Researcher: The target is a bacterial cupin, possibly one domain of a larger protein, and the binder is a nanobody.

Target: MLGHNMESRLSYLEMEAGAEIPLHHHPHEQGGILLSGRMELTIGDETRVVEPGALYLIPPNVPHRAVAVGGPAVVLDVFSPVREDYAAMTNRYIPSQQ

Starting nanobody: QVQLVESGGGLVQAGGSLRLSCAASGSDLRFNVMGWYRQAPGKQRELVAVIIDNGKTHYADSVEGRSTISSDNAKNTVYLQLSSLKPEDTAVYYCNALSLDPETNGIAGFYWGQGTQVTVSS

The two are predicted to dock like this:
């Protein structure tokens, strides 16, 4: 897993055949490239089968789900954090007490 | 404005070797993911190999042990060395690259080459 240091934002995810990432959502944007296999990807109201080499983007707070279909799948996760953390740091700066 | 250009394809005898190259135009781009895919007529496109910016690699089972992906980041070039070639390796080979924004980690670009034909005769 490569996403544990400040210089790396890419990690491999291996899914066994039929493995499911259950429907969920989160506040950050998420990207991915399907490297091998086939993956049924639901983003919001749309479902399609993603094939190797496809790039997909999941907007913040949109429900999504994935299933490895017809065999195992390998996905390269691309972290794309929302810039809300810069805004939150700026908005939450509170000078220490006087 | 970014173009990926594959080269090194051609006709080769079974058991032979080829080195594929993919060069990017665009002098200031850093590619965080570079890879090779292939597609034979009537078949789904499949991964061959991918390399990420820390040097880690992933290979398709069908070529593991017979292929090596490497990159020359100074030249924005990725290579695929194929050996022990088989007729089933016959396909168009495509280069692919992803660039991320170094400050946001957002996707800055995602590019495909036009492909190079590899034909392995028995």
């Amino acid at each position: 897993m490569l996403g544990h240091n400040m210089e790396s934002r890419l990690s491999y995810l291996e899914m066994e055949a039929g493995a499911e990432i259950p429907l969920h959502h989160h506040p950050h944007e998420q990207g991915g490239i399907l490297l091998s296999g086939r993956m049924e990807l639901t983003i919001g109201d749309e479902t399609r089968v993603v094939e190797p080499g496809a790039l997909y983007l999941i907007p913040p707070n949109v429900p999504h789900r994935a299933v490895a279909v017809g065999g195992p799948a390998v996905v390269l996760d691309v972290f794309s954090p929302v810039r809300e953390d810069y805004a939150a740091m700026t908005n939450r700066y509170i000078p220490s007490q006087q | 404005q970014v173009q990926l250009v594959e080269s090194g394809g051609g006709l080769v005898q079974a058991g032979g070797s080829l080195r594929l190259s993919c060069a990017a135009s665009g002098s200031d781009l850093r590619f965080n993911v570079m890879g090779w895919y292939r597609q034979a007529p009537g078949k789904q496109r499949e991964l061959v190999a991918v390399i990420i910016d820390n040097g880690k690699t992933h290979y398709a089972d069908s070529v593991e042990g017979r292929s090596t992906i490497s990159s020359d980041n100074a030249k924005n070039t990725v290579y695929l060395q194929l050996s022990s070639l088989k007729p089933e390796d016959t396909a168009v080979y495509y280069c692919n690259a992803l660039s991320l924004d170094p400050e946001t980690n957002g996707i800055a670009g995602f590019y495909w080459g036009q492909g190079t034909q590899v034909t392995v005769s028995s």

Where is the site?

Modeller: It is a largely hydrophobic strand surface, including the target's Leu10, Tyr12, Ile33, Leu35, Leu55, Leu76 and Val78, with helical Arg9 alongside. All structures and outcomes here are predictions, not measurements. Numbering runs sequentially along each chain, without an antibody scheme.

Researcher: In the first round, how do the nanobody edits glutamate 103 to asparagine and phenylalanine 110 to alanine look for binding?

Modeller: Very poor; predicted binding deteriorates sharply, and no reliable pose emerges. Both lie in CDR3. Glu103 has no stable contact, whereas Phe110 rests on target Ile33 and Leu55, so losing that ring is the likelier cause.

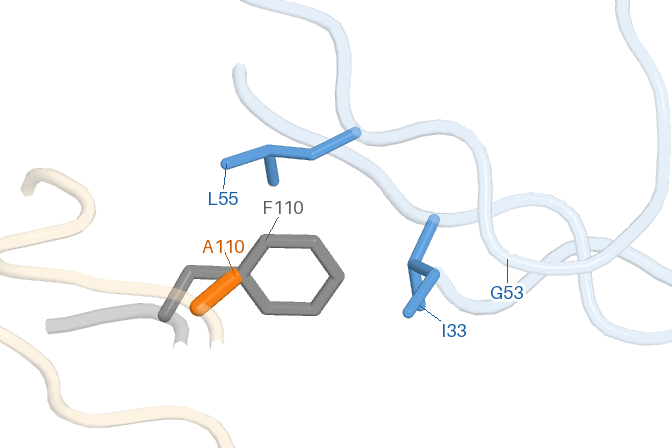
Phenylalanine 110 to alanine near target Ile33 and Leu55, with the old side chain gray, the new orange and target residues blue. The close-ups each come from a single predicted structure, whose polar contacts are dashed; the discussion ignores those that don't recur across predictions.

Researcher: Do lysine 56 to methionine and asparagine 105 to phenylalanine make a better binder?

Modeller: No, a poorer one is predicted. Met56 in CDR2 leans on target Tyr12, but the binder's Val50 and Ile52 lose it. Phe105 still touches target Arg9, yet gives up asparagine's hydrogen bond to it and the contact with Pro81.

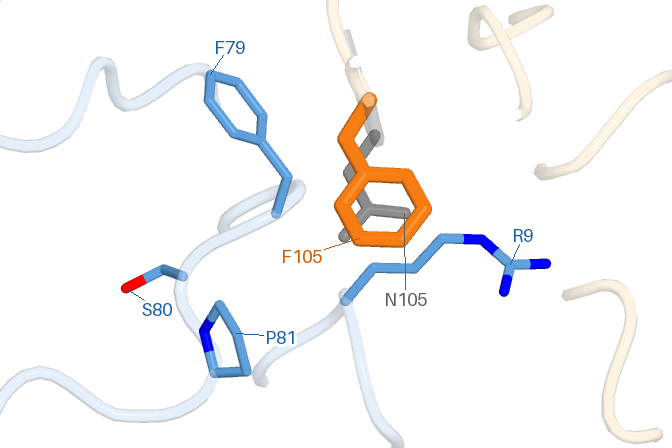
Asparagine 105 to phenylalanine near target Arg9 and Pro81.

Researcher: How do valine 50 to isoleucine and glutamate 103 to arginine alter the interaction?

Modeller: The modelled interaction is diminished. The larger Ile50 keeps target Leu35 but loses Tyr12, and Arg103 only grazes target His4, apparently offering little in return.

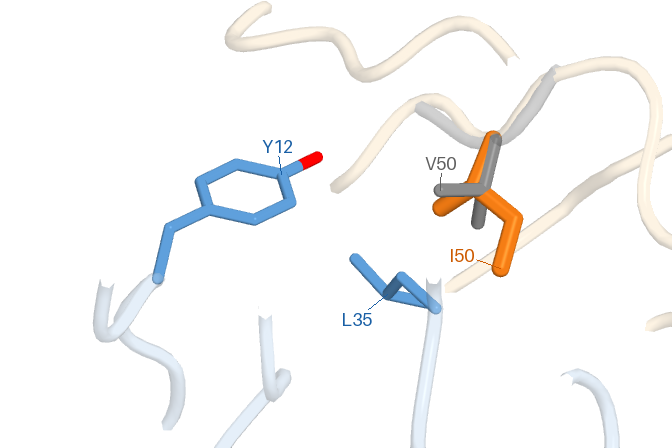
Valine 50 to isoleucine near target Tyr12 and Leu35, with the old binder overlaid on the new pose.

Researcher: Tighter or looser after valine 33 to threonine and leucine 98 to isoleucine?

Modeller: Looser, by prediction, and the pose shifts. The more polar Thr33 in CDR1 keeps target Leu76 but loses Leu10, while CDR3's Ile98 trades target Ile33 for Leu55. New backbone hydrogen bonds elsewhere seem not to compensate.

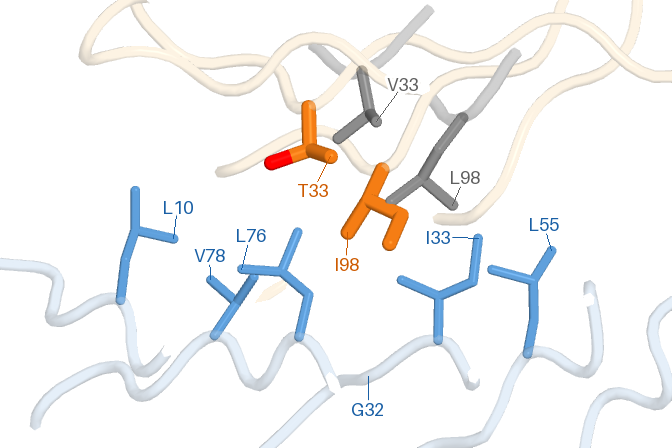
Valine 33 to threonine and leucine 98 to isoleucine near target Leu10, Ile33, Leu55 and Leu76.

Researcher: Is the binder worse after asparagine 32 to valine and lysine 56 to arginine?

Modeller: No, it is predicted to bind better, and becomes the current lead. Both old residues hardly reach the target. In a shifted pose, Val32 meets target Val78, plausibly a good hydrophobic match, and Arg56 lies against Tyr12. Either edit could be responsible.

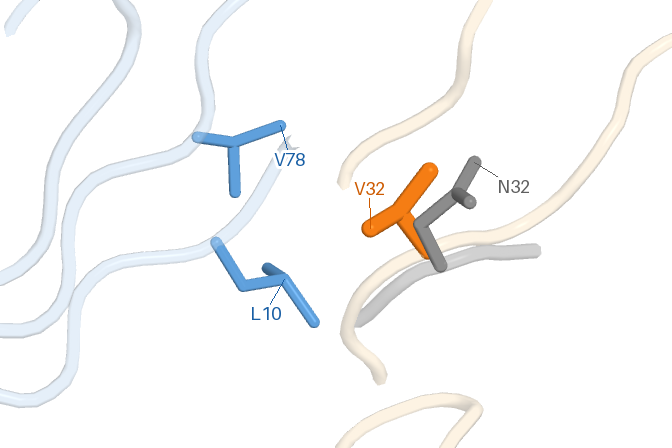
Asparagine 32 to valine near target Leu10 and Val78, with the old binder overlaid on the new pose.

Researcher: How do isoleucine 107 to leucine and phenylalanine 110 to leucine look?

Modeller: Very poor; predicted binding falls steeply, with no dependable pose. In the current lead, Ile107 contacts target Glu29, Gln30 and Ser80, while Phe110 covers Ile33, Leu55 and Leu57. Both replacements remain hydrophobic, so shape probably matters.

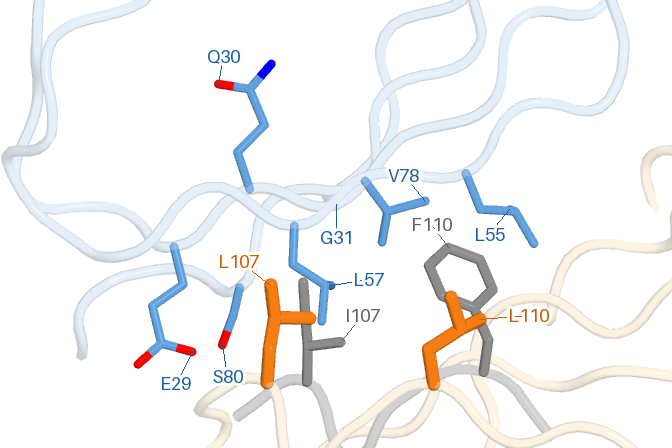
Isoleucine 107 to leucine and phenylalanine 110 to leucine near target Glu29, Gln30, Leu55 and Leu57.

Researcher: Do arginine 30 to lysine and leucine 98 to asparagine improve on the current lead?

Modeller: No, the prediction is a poorer binder. Position 30 makes no lasting contact either way. Leu98 sits against target Val78, which polar Asn98 merely brushes, suggesting lost hydrophobic packing.

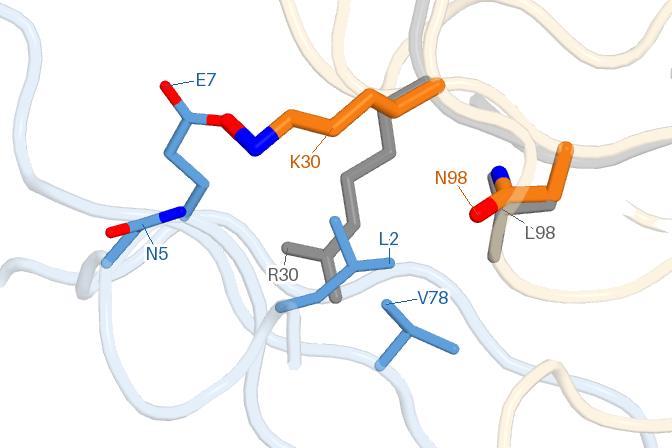
Arginine 30 to lysine and leucine 98 to asparagine with target Glu7 and Val78, the old binder overlaid on the new pose.

Researcher: What do isoleucine 52 to threonine and asparagine 105 to glycine do to the interaction?

Modeller: The predicted interaction is enhanced, making this the current lead. Thr52 retains target Leu10 and Leu76, and Gly105 retains the backbone hydrogen bond to Ser80. The smaller residues may fit more easily, but unchanged contacts don't explain the gain.

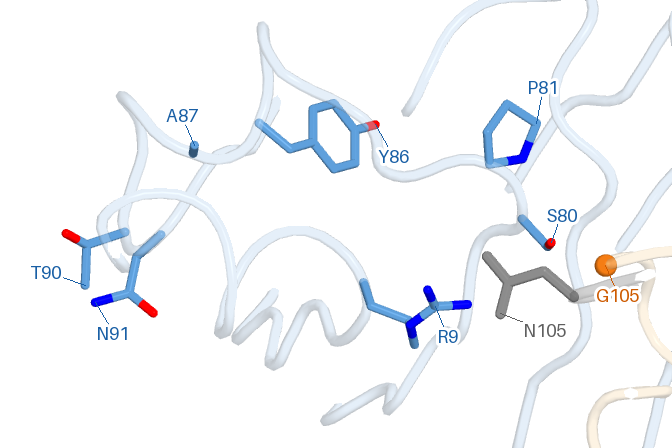
Asparagine 105 to glycine near target Arg9, Ser80 and Pro81.

Researcher: Tighter or looser after histidine 58 to phenylalanine and alanine 108 to glycine?

Modeller: Neither, really, in the prediction, so the current lead stays. CDR2's Phe58 cannot make histidine's hydrogen bond to the target Leu35 backbone, but lies against Leu35 and Ser36, perhaps an even trade. Position 108 has no persistent contact.

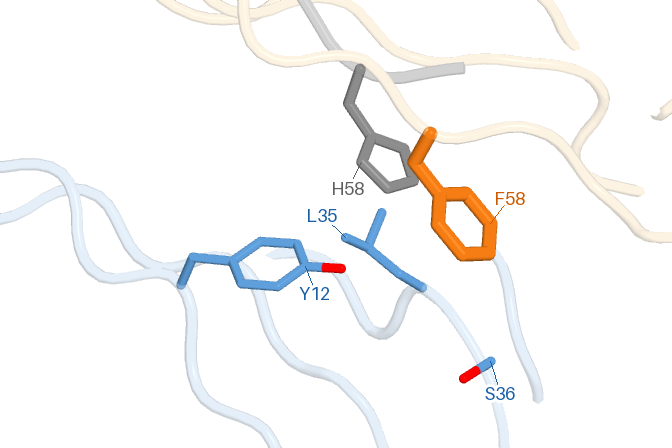
Histidine 58 to phenylalanine near target Leu35 and Ser36.

Researcher: Is binding worse after valine 33 to aspartate and phenylalanine 110 to tyrosine?

Modeller: Yes, it is predicted to be far worse, without a trustworthy pose. Val33 contacts target Leu76, where a charge would probably be costly to bury. Tyrosine adds a hydroxyl to the ring covering target Leu55 and Leu57. This round cannot separate the two.

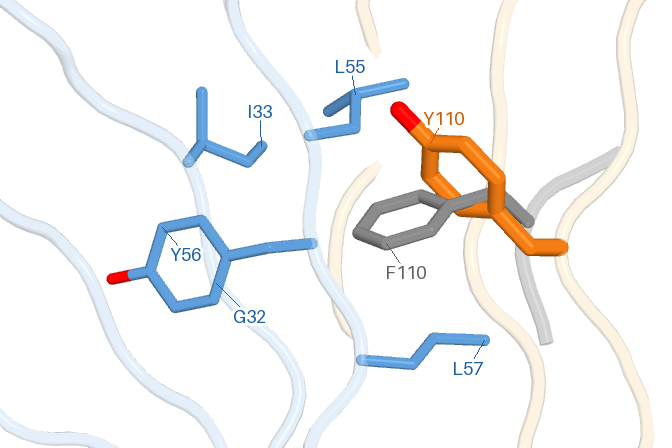
Phenylalanine 110 to tyrosine near target Leu55 and Leu57, with the variant overlaid on the earlier pose.

Researcher: How do arginine 56 to alanine and phenylalanine 110 to glutamate look?

Modeller: Very poor; expected binding drops greatly. Ala56 no longer reaches target Tyr12. Glu110 keeps target Leu55 but loses Leu57, and its charge seems ill suited to these leucines.

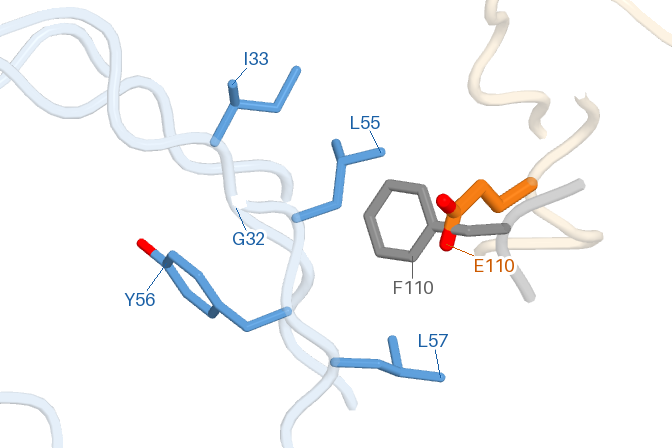
Phenylalanine 110 to glutamate near target Leu55 and Leu57.

Researcher: Do leucine 98 to lysine and leucine 100 to isoleucine give a better binder?

Modeller: No, a much poorer one is predicted. CDR3's Ile100 preserves the contact with target Arg9. Lys98 loses target Gly31 and brings a charge near Val78, the likelier problem, though the edits are not separated.

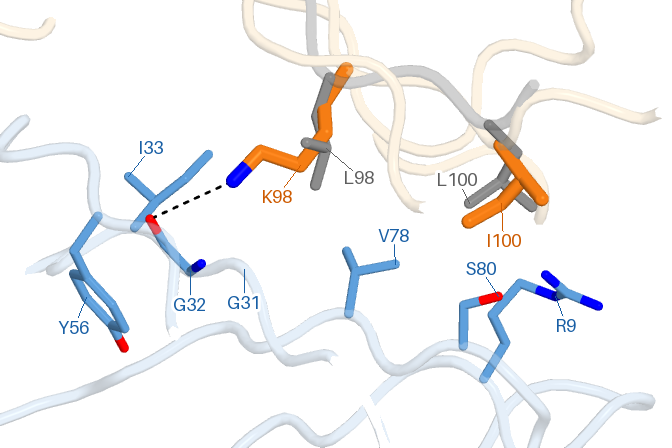
Leucine 98 to lysine and leucine 100 to isoleucine near target Arg9, Gly31 and Val78.

Researcher: How do valine 32 to isoleucine and phenylalanine 110 to tyrosine affect the interaction?

Modeller: They leave its predicted strength about the same, and are not kept. Ile32 touches target Leu10 as well as Val78. Tyr110 keeps target Leu55, trades Leu57 for Tyr56, and hydrogen-bonds to the Gly32 and Tyr56 backbones. That points to the binder's Asp33 as the cause of the earlier collapse.

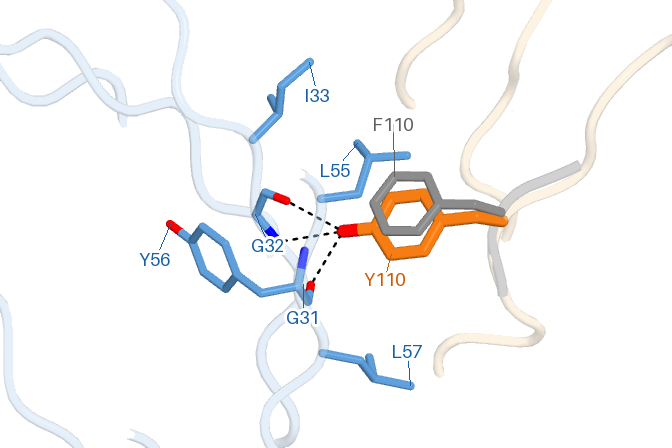
Phenylalanine 110 to tyrosine near target Gly32, Leu55 and Tyr56.

Researcher: Tighter or looser after asparagine 54 to aspartate and glycine 105 to serine?

Modeller: Neither is predicted, and the current lead stands. Position 54 in CDR2 only skims the target, before and after. Ser105 keeps the hydrogen bond to target Ser80, which uses the binder's backbone and needs no side chain.

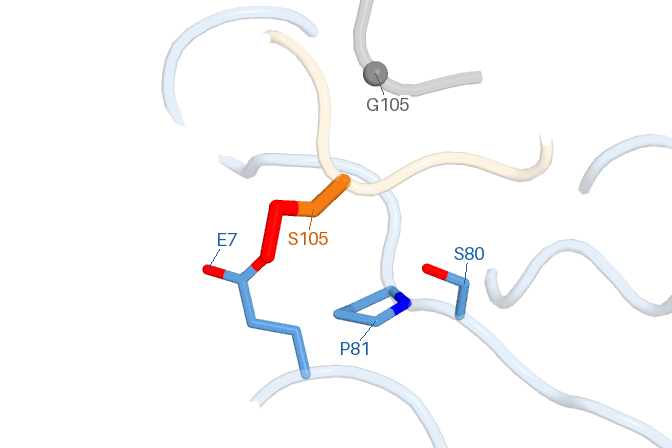
Glycine 105 to serine near target Ser80 and Pro81.

Researcher: Is the binder worse after histidine 58 to methionine and leucine 100 to glutamate?

Modeller: Yes, much worse in the prediction. Met58 gains target Tyr12 but forfeits the hydrogen bond to Leu35. Glu100 loses leucine's contact with target Arg9 and just grazes Ser80; no salt bridge appears despite the opposite charges.

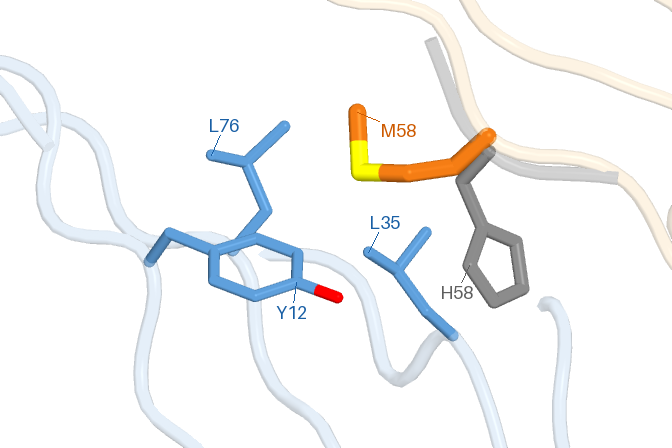
Histidine 58 to methionine near target Tyr12 and Leu35, with the old binder overlaid on the new pose.

Researcher: How do glycine 105 to leucine and phenylalanine 110 to isoleucine look?

Modeller: Poor; modelled binding deteriorates. Leu105 still bonds to target Ser80, and Ile110 still touches Leu55 and Leu57, so the contacts leave this unexplained. Added bulk at 105 or the missing ring may matter.

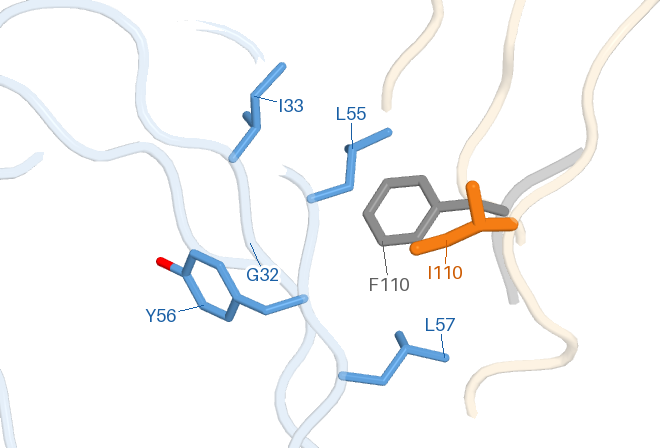
Phenylalanine 110 to isoleucine near target Leu55 and Leu57.

Researcher: Do leucine 100 to glutamate and phenylalanine 110 to arginine make a better binder?

Modeller: No, it is expected to be poorer. Glu100 only brushes target Arg9. Arg110 loses target Leu57, but lies along Leu55 and hydrogen-bonds to its backbone, perhaps partly offsetting the lost packing.

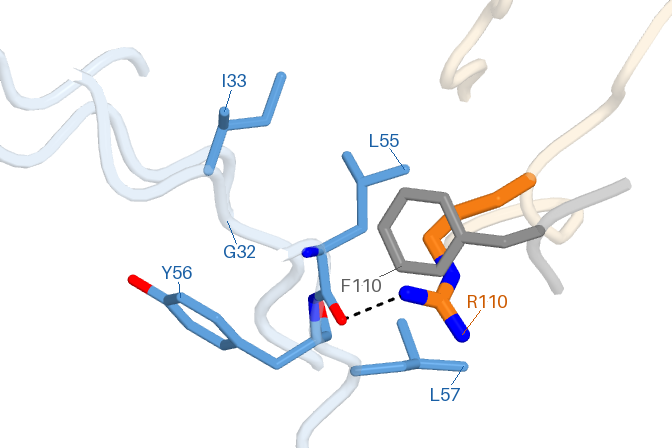
Phenylalanine 110 to arginine near target Leu55 and Leu57.

Researcher: How do alanine 108 to glutamate and phenylalanine 110 to tyrosine alter the interaction?

Modeller: Predicted binding is essentially unaltered, so neither is kept. Glu108, like alanine, finds no steady partner. Tyr110 holds target Leu55 and Leu57 and again bonds to the Gly32 and Tyr56 backbones, without evident benefit.

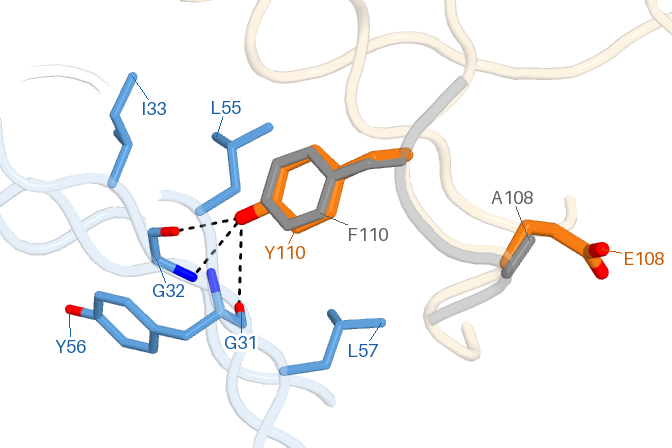
Phenylalanine 110 to tyrosine and alanine 108 to glutamate, with target Gly32, Leu55, Tyr56 and Leu57.

Researcher: Which design is best overall?

Modeller: The current lead, carrying Val32, Thr52, Arg56 and Gly105. It is predicted to bind better than the start, with moderate confidence in the interface.

Final nanobody: QVQLVESGGGLVQAGGSLRLSCAASGSDLRFVVMGWYRQAPGKQRELVAVITDNGRTHYADSVEGRSTISSDNAKNTVYLQLSSLKPEDTAVYYCNALSLDPETGGIAGFYWGQGTQVTVSS

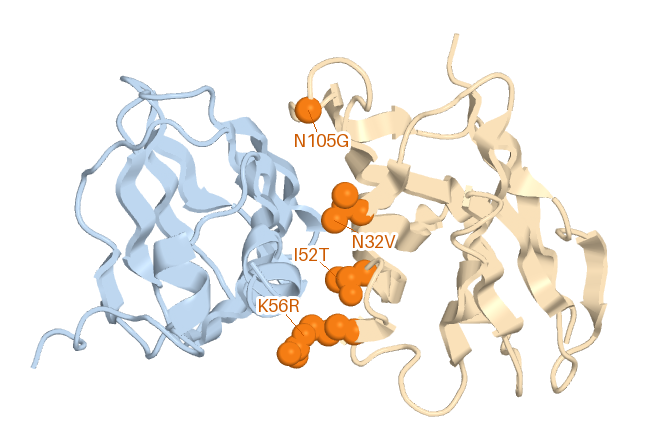
The final complex, target pale blue and binder pale orange, with side chains that differ from the start as orange spheres.

Researcher: What does this target want from a binder?

Modeller: With edits always paired, single-position preferences are inferences. The predictions favor an aromatic ring at 110 over target Leu55 and Leu57, valine or isoleucine at 32 and leucine at 98 against Val78, and Val33 against Leu76. They favor Leu100 beside target Arg9, Ile107 beside Glu29 and Gln30, and glycine or serine at 105 by Ser80.

In CDR2, they favor Val50 and histidine or phenylalanine at 58 on target Leu35, Thr52 on Leu10 and Leu76, and Arg56 on Tyr12. Positions 54 and 108 appear tolerant. They disfavor charges at 33, 98, 100 and 110, bulk at 105, and any loss of the ring at 110.